User: The target is an acetyltransferase from Gammaproteobacteria. Its site spans several helices, strands and connecting loops.

Target sequence: MPPTSGSDRGSFRICTEHCPVVSLRVATREELERFDMLDRQPHARTFVNQTGLEQHQVNFADPNITYLCIEREAGEFCAYFILVDEPGTASVEFRRILIDQHKRGVGQAAIAAMENYCKLHLAAQRIWLVVYEDNTIGMHIYKKLGYQRFKEEVVEGRILYFYDKNV

Starting minibinder: MPRRRRGGADDFFGFDIERDFYVSDEEPETEEDFEVMREAYILYIRALRRIIRRTRSPERREWAREALEYYLEALEELLELEREARRRQ

Structure prediction before any mutation:
């Protein structure tokens, strides 16, 4: 395979300033098996609850719960989201993002696409999430994307932080 | 919102977390990005090694070994990206 790095010189940042181009769509019921398998990825099991296929199916049928897929060019699946609409509040809970272990580098672009979806299609004015204190990468990314801490709780000796963002 | 709460203390990392949230291997752009990611990967690796040594669950041990391999590779990639970024400065 020939290298192309010589003509693509950029700034010191390896990911020069461009974000990956991603597209977003609503998931189908048939994709829930894929999401269940993704939940079991070793890196994901560190930070996400093992929902299970049956509960995913219950969630998918709930009119307040939206599953989204993120794809790269040519329709390559990269990630899924779970969002929970809180009727009458203009708030959406950003409940889960899960990125395929082989598709690193799309997280910020995926979150930006999801935020736009919430604003345009869920009439959201606010998005909120929770994250445990040991998820330091997640907190760094959320703060970088403009989320702000607004509450914390102690759960069995660990701190659970609540973040939100106006959109 | 919260689902299940953890009971025991012998599985520190991940197994008892009931909350769904994001863990990103984002492309680092700034020195702070590199620092935060490096520190986090090292902490995760240490926690996973502790789980491997201490857990009574063969399933959790095998899971932790797979996660450890993932984060060791992620750390190596991060360090190479950082070295390359510094050479270009």
């Amino acid at each position: 395979m020939p290298p192309t790095s010589g003509s693509d010189r950029g700034s010191f940042r390896i990911c020069t300033e461009h974000c990956p181009v991603v597209s977003l769509r609503v998931a189908t019921r048939e994709e829930l098996e894929r999401f269940d398998m993704l939940d079991r990825q070793p890196h994901a099991r560190t930070f996400v609850n093992q929902t299970g296929l049956e509960q995913h199916q219950v969630n998918f049928a709930d009119p307040n719960i939206t599953y989204l897929c993120i794809e790269r060019e040519a329709g390559e699946f990269c990630a899924y989201f779970i969002l929970v609409d809180e009727p009458g509040t203009a708030s959406v809970e950003f409940r889960r993002i899960l990125i395929d272990q082989h598709k690193r580098g799309v997280g910020q672009a995926a979150i930006a696409a999801m935020e736009n979806y919430c604003k345009l299609h869920l009439a959201a004015q606010r998005i909120w999430l929770v994250v445990y204190e040991d998820n330091t990468i997640g907190m760094h990314i959320y703060k970088k994307l403009g989320y702000q801490r607004f509450k914390e709780e102690v759960v069995e000796g660990r701190i659970l932080y609540f973040y939100d963002k106006n959109v | 919102m919260p689902r299940r709460r953890r009971g025991g203390a012998d599985d520190f990392f991940g197994f008892d977390i009931e909350r769904d949230f994001y863990v990103s291997d984002e492309e680092p752009e700034t020195e702070e990005d590199f620092e935060v990611m490096r520190e986090a990967y090292i902490l995760y690796i240490r926690a996973l090694r502790r789980i491997i040594r201490r857990t009574r669950s063969p399933e959790r041990r095998e899971w932790a070994r797979e996660a450890l391999e993932y984060y060791l590779e992620a750390l190596e990639e991060l360090l190479e990206l950082e070295r390359e970024a510094r050479r270009r400065q």

How do they fit together?

Advisor: All structures and binding effects here are computed, not measured. The 89-residue binder has a long opening loop followed by two helices. The loop reaches the target's strands, helix 1 lies against target Ile137 and His140, and helix 2 meets target Pro42, His43 and Arg104. Each mutant is compared with the reference, the best design so far, beginning with this one.

User: What happens with Glu18 to Pro and Phe21 to Gln in the binder's loop?

Advisor: Predicted binding is stronger, and this mutant becomes the reference. Phe21 rests against target Phe47, whereas Gln21 hydrogen-bonds to the backbone of target Phe94 and Arg95 and lies against Val130 and Val131. An amide can satisfy backbone groups as a phenyl ring cannot, which plausibly helps. Position 18 only grazes the target either way, but proline may stiffen the loop, and the pose shifts, so neither substitution earns sole credit.

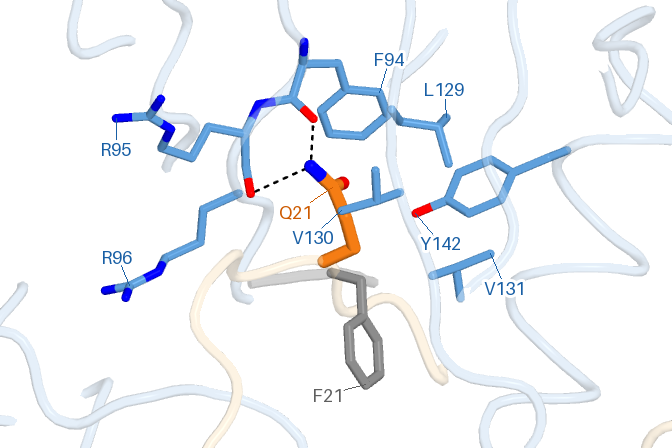
Phe21 to Gln near target Phe94, Arg95 and Val130, with the old side chain gray, the new one orange and target residues blue. The close-ups each come from a single predicted structure, whose polar contacts are dashed; a bond that most other predictions lack is treated as absent in the text.

User: What about Glu26 to Leu with Ala67 to Met?

Advisor: The pair is disfavored by the calculation. In the loop, Glu26 hydrogen-bonds to target Gln108 and forms a salt bridge with Lys144. Leucine touches target Gln108 and Ile141 but can make neither polar interaction, a likely cost. On helix 2, Met67 keeps alanine's contact with target Pro42 and adds His43.

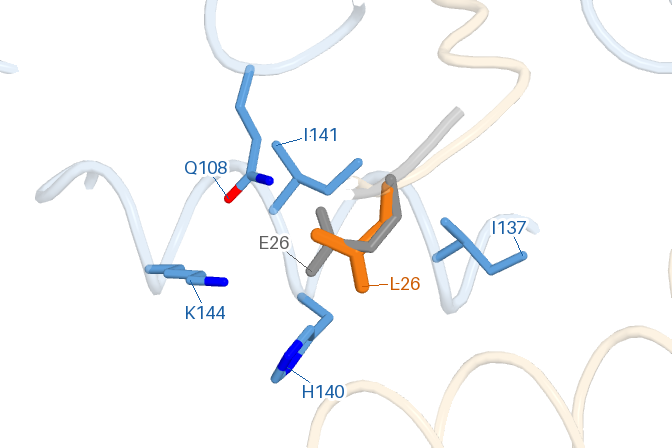
Glu26 to Leu beside target Gln108, Ile141 and Lys144.

User: And Phe13 to Lys, Glu26 to Arg and Glu77 to Asp?

Advisor: Predicted binding is far weaker. Loop position 13 loses its contact with target Thr46, and the shorter Asp77 on helix 2 loses the salt bridge to target Arg104. Arg26 gives up glutamate's interactions and merely brushes target Gly105. A positive charge probably suits the neighborhood of target Lys144 poorly, though all three losses may contribute.

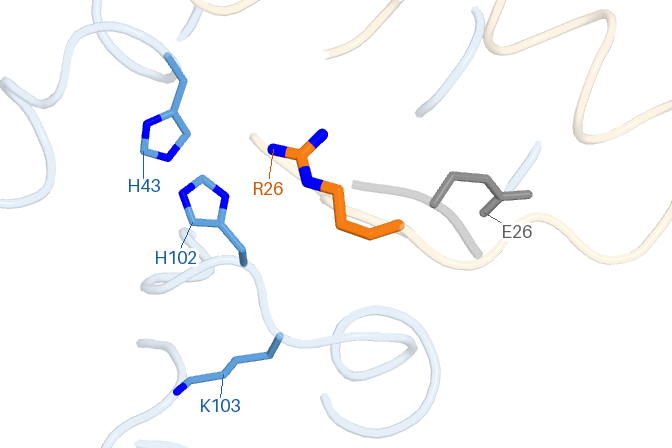
Glu26 to Arg, with the old binder overlaid on the new pose, and target His43, His102 and Lys103.

User: How do Glu27 to Gln and Phe34 to Asn fare?

Advisor: They are predicted to be tolerated, without a gain, so the reference stays. Loop position 27 trades target Gly105 and Gln108 for Cys15. On helix 1, Asn34 reaches target Ile14, where phenylalanine has no lasting partner. The exchanges appear to balance out.

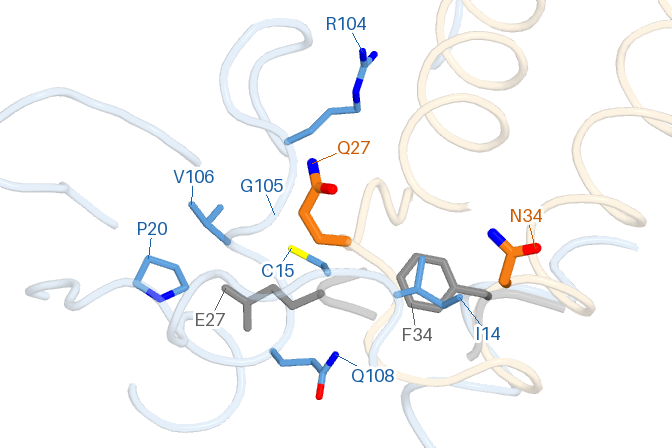
Glu27 to Gln and Phe34 to Asn with target Ile14, Cys15, Gly105 and Gln108.

User: What do Arg3 to His and Arg5 to Asp do?

Advisor: Predicted binding is essentially unchanged, and neither is kept. Both positions lie near the binder's N-terminus and have no stable target contact before or after, which probably explains why their charge matters so little.

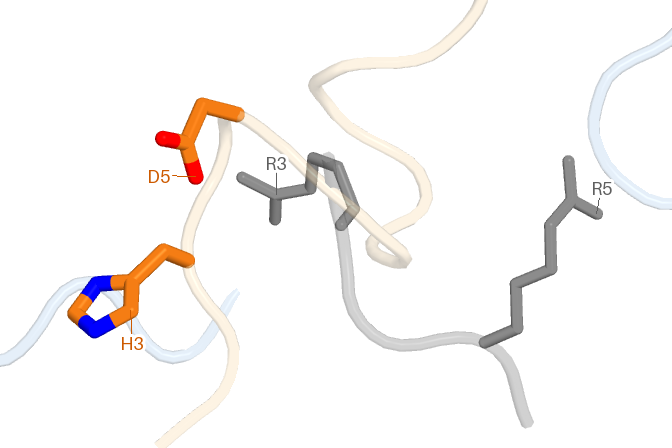
Arg3 to His and Arg5 to Asp, with the old binder overlaid on the new pose and no target residue close enough to draw.

User: What about Glu31 to Lys in helix 1 and Glu73 to Lys in helix 2?

Advisor: This mutant performs about like the reference in silico and is set aside. Position 31 gains a contact with target Phe12, while position 73 loses a faint one with Arg104. The pose shifts, adding backbone hydrogen bonds in the loop but breaking the salt bridge from binder Glu26 to target Lys144.

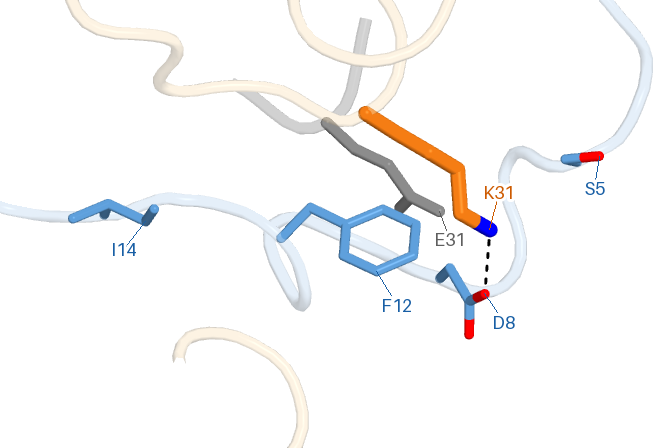
Glu31 to Lys near target Phe12 and Ile14.

User: And Phe15 to Trp with Ala67 to Asn?

Advisor: Together they are predicted to be damaging. Loop position 15 goes from grazing target Glu156 to lying against Arg45. Asn67 keeps target Pro42 and adds a hydrogen bond to Thr46, but binder Tyr71 loses its bond to the target's His43 backbone. Both larger residues tried at 67 occur in disfavored mutants, hinting at limited room, though neither is tested alone.

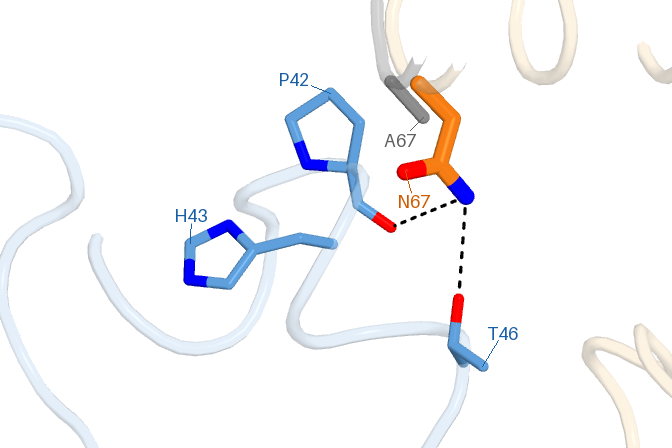
Ala67 to Asn beside target Pro42, His43 and Thr46.

User: What comes of Glu26 to Asp and Leu43 to Arg?

Advisor: This mutant outperforms the reference in silico and replaces it. Asp26 retains glutamate's interactions with target Gln108, Ile141 and Lys144 and adds a hydrogen bond to the Gln108 backbone. On helix 1, Leu43 has no stable partner, whereas the long, polar arginine hydrogen-bonds to target Thr136 and the Asp134 backbone. Binder Tyr22 also pairs backbones with target Ile97, and binder Glu73 forms a salt bridge with target Arg104. Either substitution, or both, could be responsible.

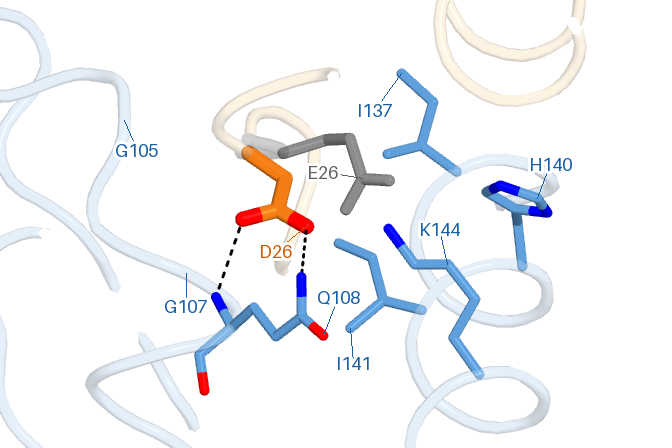
Glu26 to Asp among target Gln108, Ile141 and Lys144.

User: How about Asp33 to Thr and Glu59 to Asp?

Advisor: The calculation disfavors them. On helix 1, Asp33 hydrogen-bonds to target His140 and pairs with the charge of Lys144. Threonine keeps the hydrogen bond but loses the salt bridge, a plausible cost even though binder Glu29 picks up that lysine in the shifted pose. Position 59 on helix 2 makes no lasting contact either way.

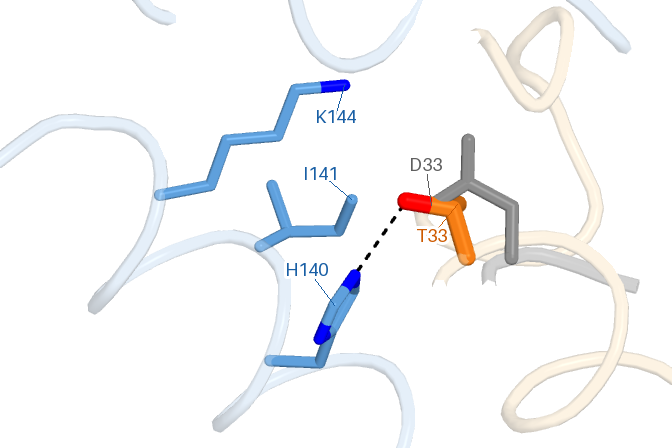
Asp33 to Thr beside target His140, Ile141 and Lys144.

User: And Glu27 to Met with Glu32 to Asp?

Advisor: Predicted binding stays level, so the reference stands. Position 27 only skims target Gly105 in both forms. On helix 1, the shorter Asp32 loosens the contact with target His140, apparently at little cost.

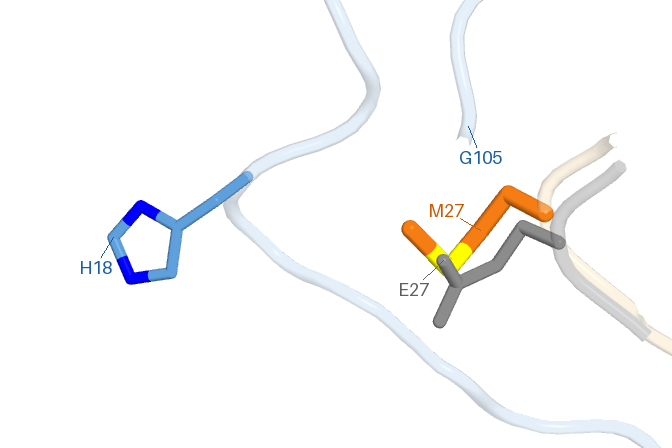
Glu27 to Met near target His18 and Gly105.

User: What about Ile17 to Tyr, Asp25 to Asn and Val36 to Thr?

Advisor: The mutant underperforms in silico. In the loop, Ile17 sits against target Tyr132, which Tyr17 only brushes. Asn25 loses aspartate's hydrogen bond to the target's Gly105 backbone and most of its contact with Arg104. Thr36 on helix 1 still meets target His140. The pose shifts, and a more loosely seated loop may explain the decline.

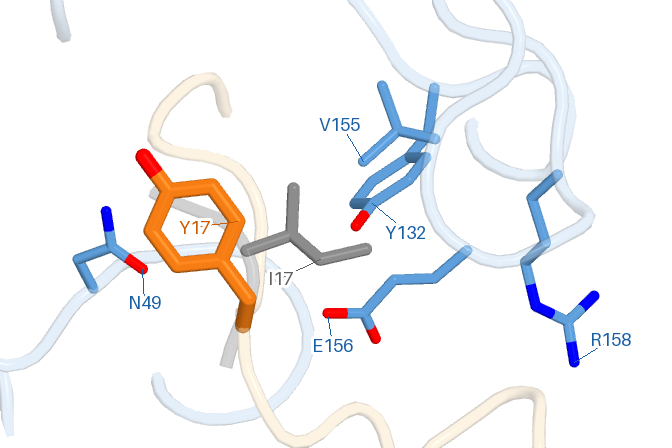
Ile17 to Tyr near target Asn49, Tyr132 and Glu156.

User: How do Glu29 to Met and Val36 to Ile turn out?

Advisor: Predicted binding is weaker. Loop position 29 makes only glancing contacts before and after, and position 36 stays against target His140, so the local contacts do not explain it. The cost may be indirect: as the pose shifts, binder Gln21 loses hydrogen bonds to target Arg95 and Asn135.

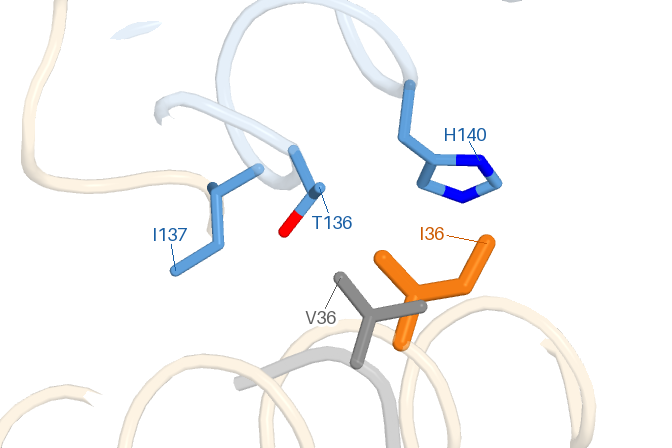
Val36 to Ile beside target Thr136, Ile137 and His140.

User: And Gln21 to Ile with Tyr70 to His?

Advisor: This combination is predicted to be damaging. Isoleucine lies against target Arg96 and Ile97, but the hydrogen bonds from position 21 to target Phe94, Arg95, Asn135 and Tyr142 disappear. That fits a preference for an amide over hydrophobic phenylalanine or isoleucine. However, the pose shifts, and the smaller His70 on helix 2 keeps target His43 while losing Gln101 and Arg104, so the cause may be shared.

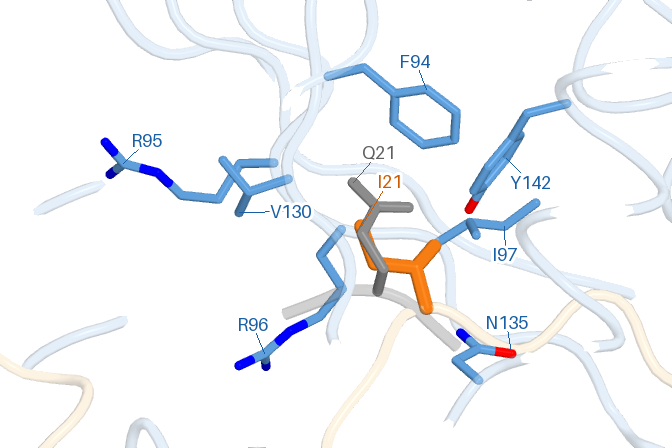
Gln21 to Ile among target Phe94, Arg95, Arg96, Ile97 and Tyr142.

User: What happens with Val23 to Tyr and Glu32 to Gln?

Advisor: The calculation has no clear preference, and the reference remains. In the loop, Val23 nestles against target Ile97 and Ile141 and bonds backbone to backbone with Gly138, while the bulkier tyrosine only grazes Ile97 and Asn135. Gln32 keeps target His140. New contacts in the shifted pose, including a salt bridge from binder Glu29 to target Lys144, may compensate.

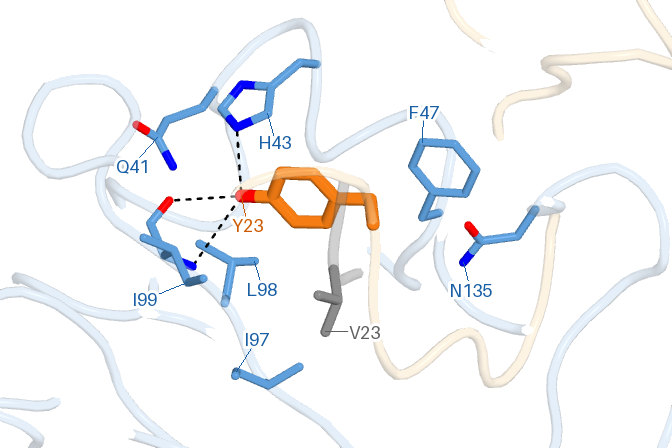
Val23 to Tyr near target Ile97, Ile99 and Asn135.

User: What about Arg19 to Asp, Met37 to Tyr and Tyr41 to Phe?

Advisor: The set is predicted to be advantageous, and all three enter the reference. In the loop, Arg19 leans on target Val130, whereas Asp19 contacts Val131 and hydrogen-bonds to Asn135 and the Tyr132 backbone. A short hydrogen-bond acceptor may suit this spot, particularly with the target's positive Arg95 and Arg158 in the vicinity. Binder Phe13 and Pro18 also gain contacts with target Phe47. Positions 37 and 41 on helix 1 still cover target Ile137, and their contribution cannot be separated out.

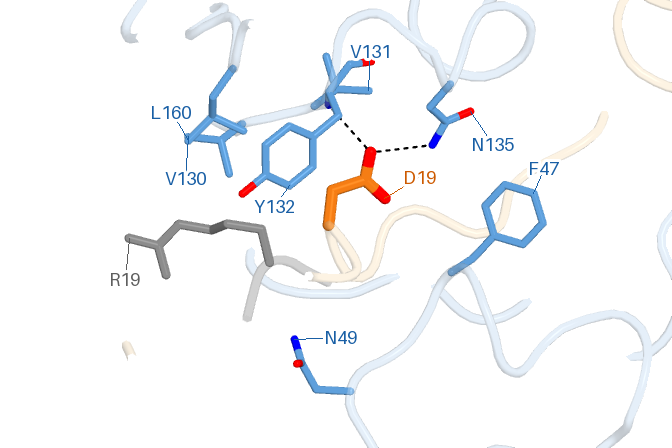
Arg19 to Asp among target Val130, Val131, Tyr132 and Asn135.

User: And Ile17 to Pro, Asp20 to Asn and Val23 to Leu?

Advisor: These loop substitutions are disfavored by the calculation. Pro17 leaves target Tyr132 and Arg158 for Phe47 and Val48. Asp20 has a salt bridge to target Arg96 and hydrogen bonds to Phe47, Asn49 and Ile97; Asn20 instead bonds to Phe94, Asn135 and Tyr142, the reference's partners for binder Gln21. Leu23 loses valine's contacts with target Ile97, Ile99 and Ile141. The loop seems to slip by a residue, though the trigger is unclear.

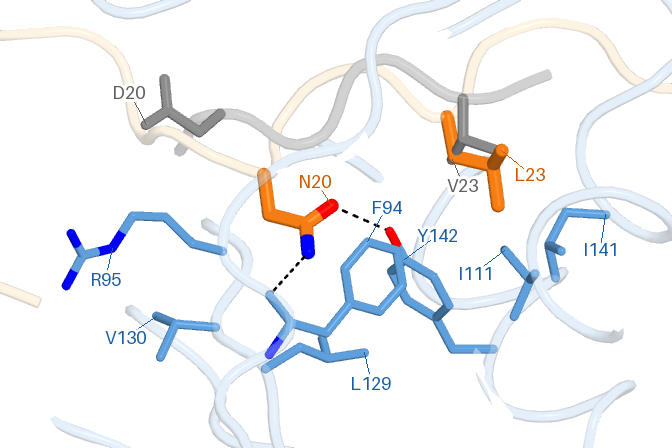
Asp20 to Asn and Val23 to Leu with target Phe94, Ile141 and Tyr142.

User: Which design is best overall?

Advisor: The current reference, whose predicted binding is far stronger than the starting design's. It carries Glu18 to Pro, Arg19 to Asp, Phe21 to Gln, Glu26 to Asp, Met37 to Tyr, Tyr41 to Phe and Leu43 to Arg.

Final sequence: MPRRRRGGADDFFGFDIPDDQYVSDDEPETEEDFEVYREAFIRYIRALRRIIRRTRSPERREWAREALEYYLEALEELLELEREARRRQ

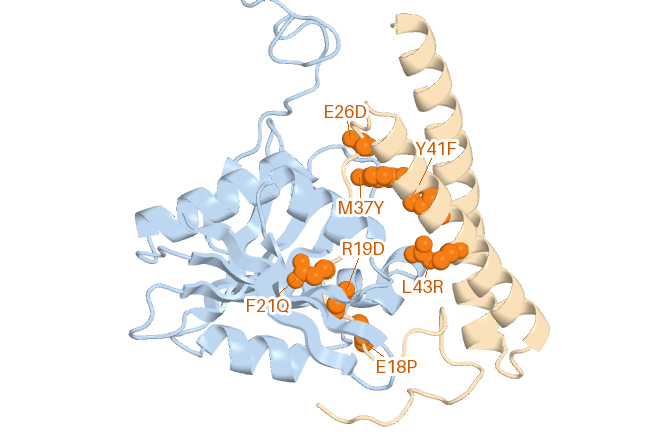
The whole final complex, with the target pale blue, the binder pale orange and side chains that differ from the start as orange spheres.

User: So what does this target want from a binder?

Advisor: The predictions favor a closely seated loop with a polar center. Binder Asp19 bonds to target Tyr132 and Asn135, Asp20 pairs with target Arg96, and Gln21 offers an amide to the target's Phe94 and Arg95 backbone. Hydrophobic contacts flank them: binder Ile17 on target Tyr132, and binder Pro18 and Tyr22 on target Phe47.

They also favor acidic side chains near target Gln108 and Lys144. In the final model, binder Asp25 takes that role, with Asp33 sharing the lysine, while Asp26 moves to target Arg104 and Gly105. On helix 1, nonpolar or aromatic residues at 36, 37, 40 and 41 cover target Ile137, and Arg43 donates a hydrogen bond to the target's Asp134 backbone. On helix 2, small Ala67 and aromatic Trp63, Tyr70 and Tyr71 surround target Pro42 and His43.

The calculations argue against hydrophobic residues at binder position 21, removing the acids at 20, 25, 26 or 33, enlarging Ala67, and replacing Ile17 or Val36 with the residues tried. Because every mutant combines substitutions, each of these preferences is an inference.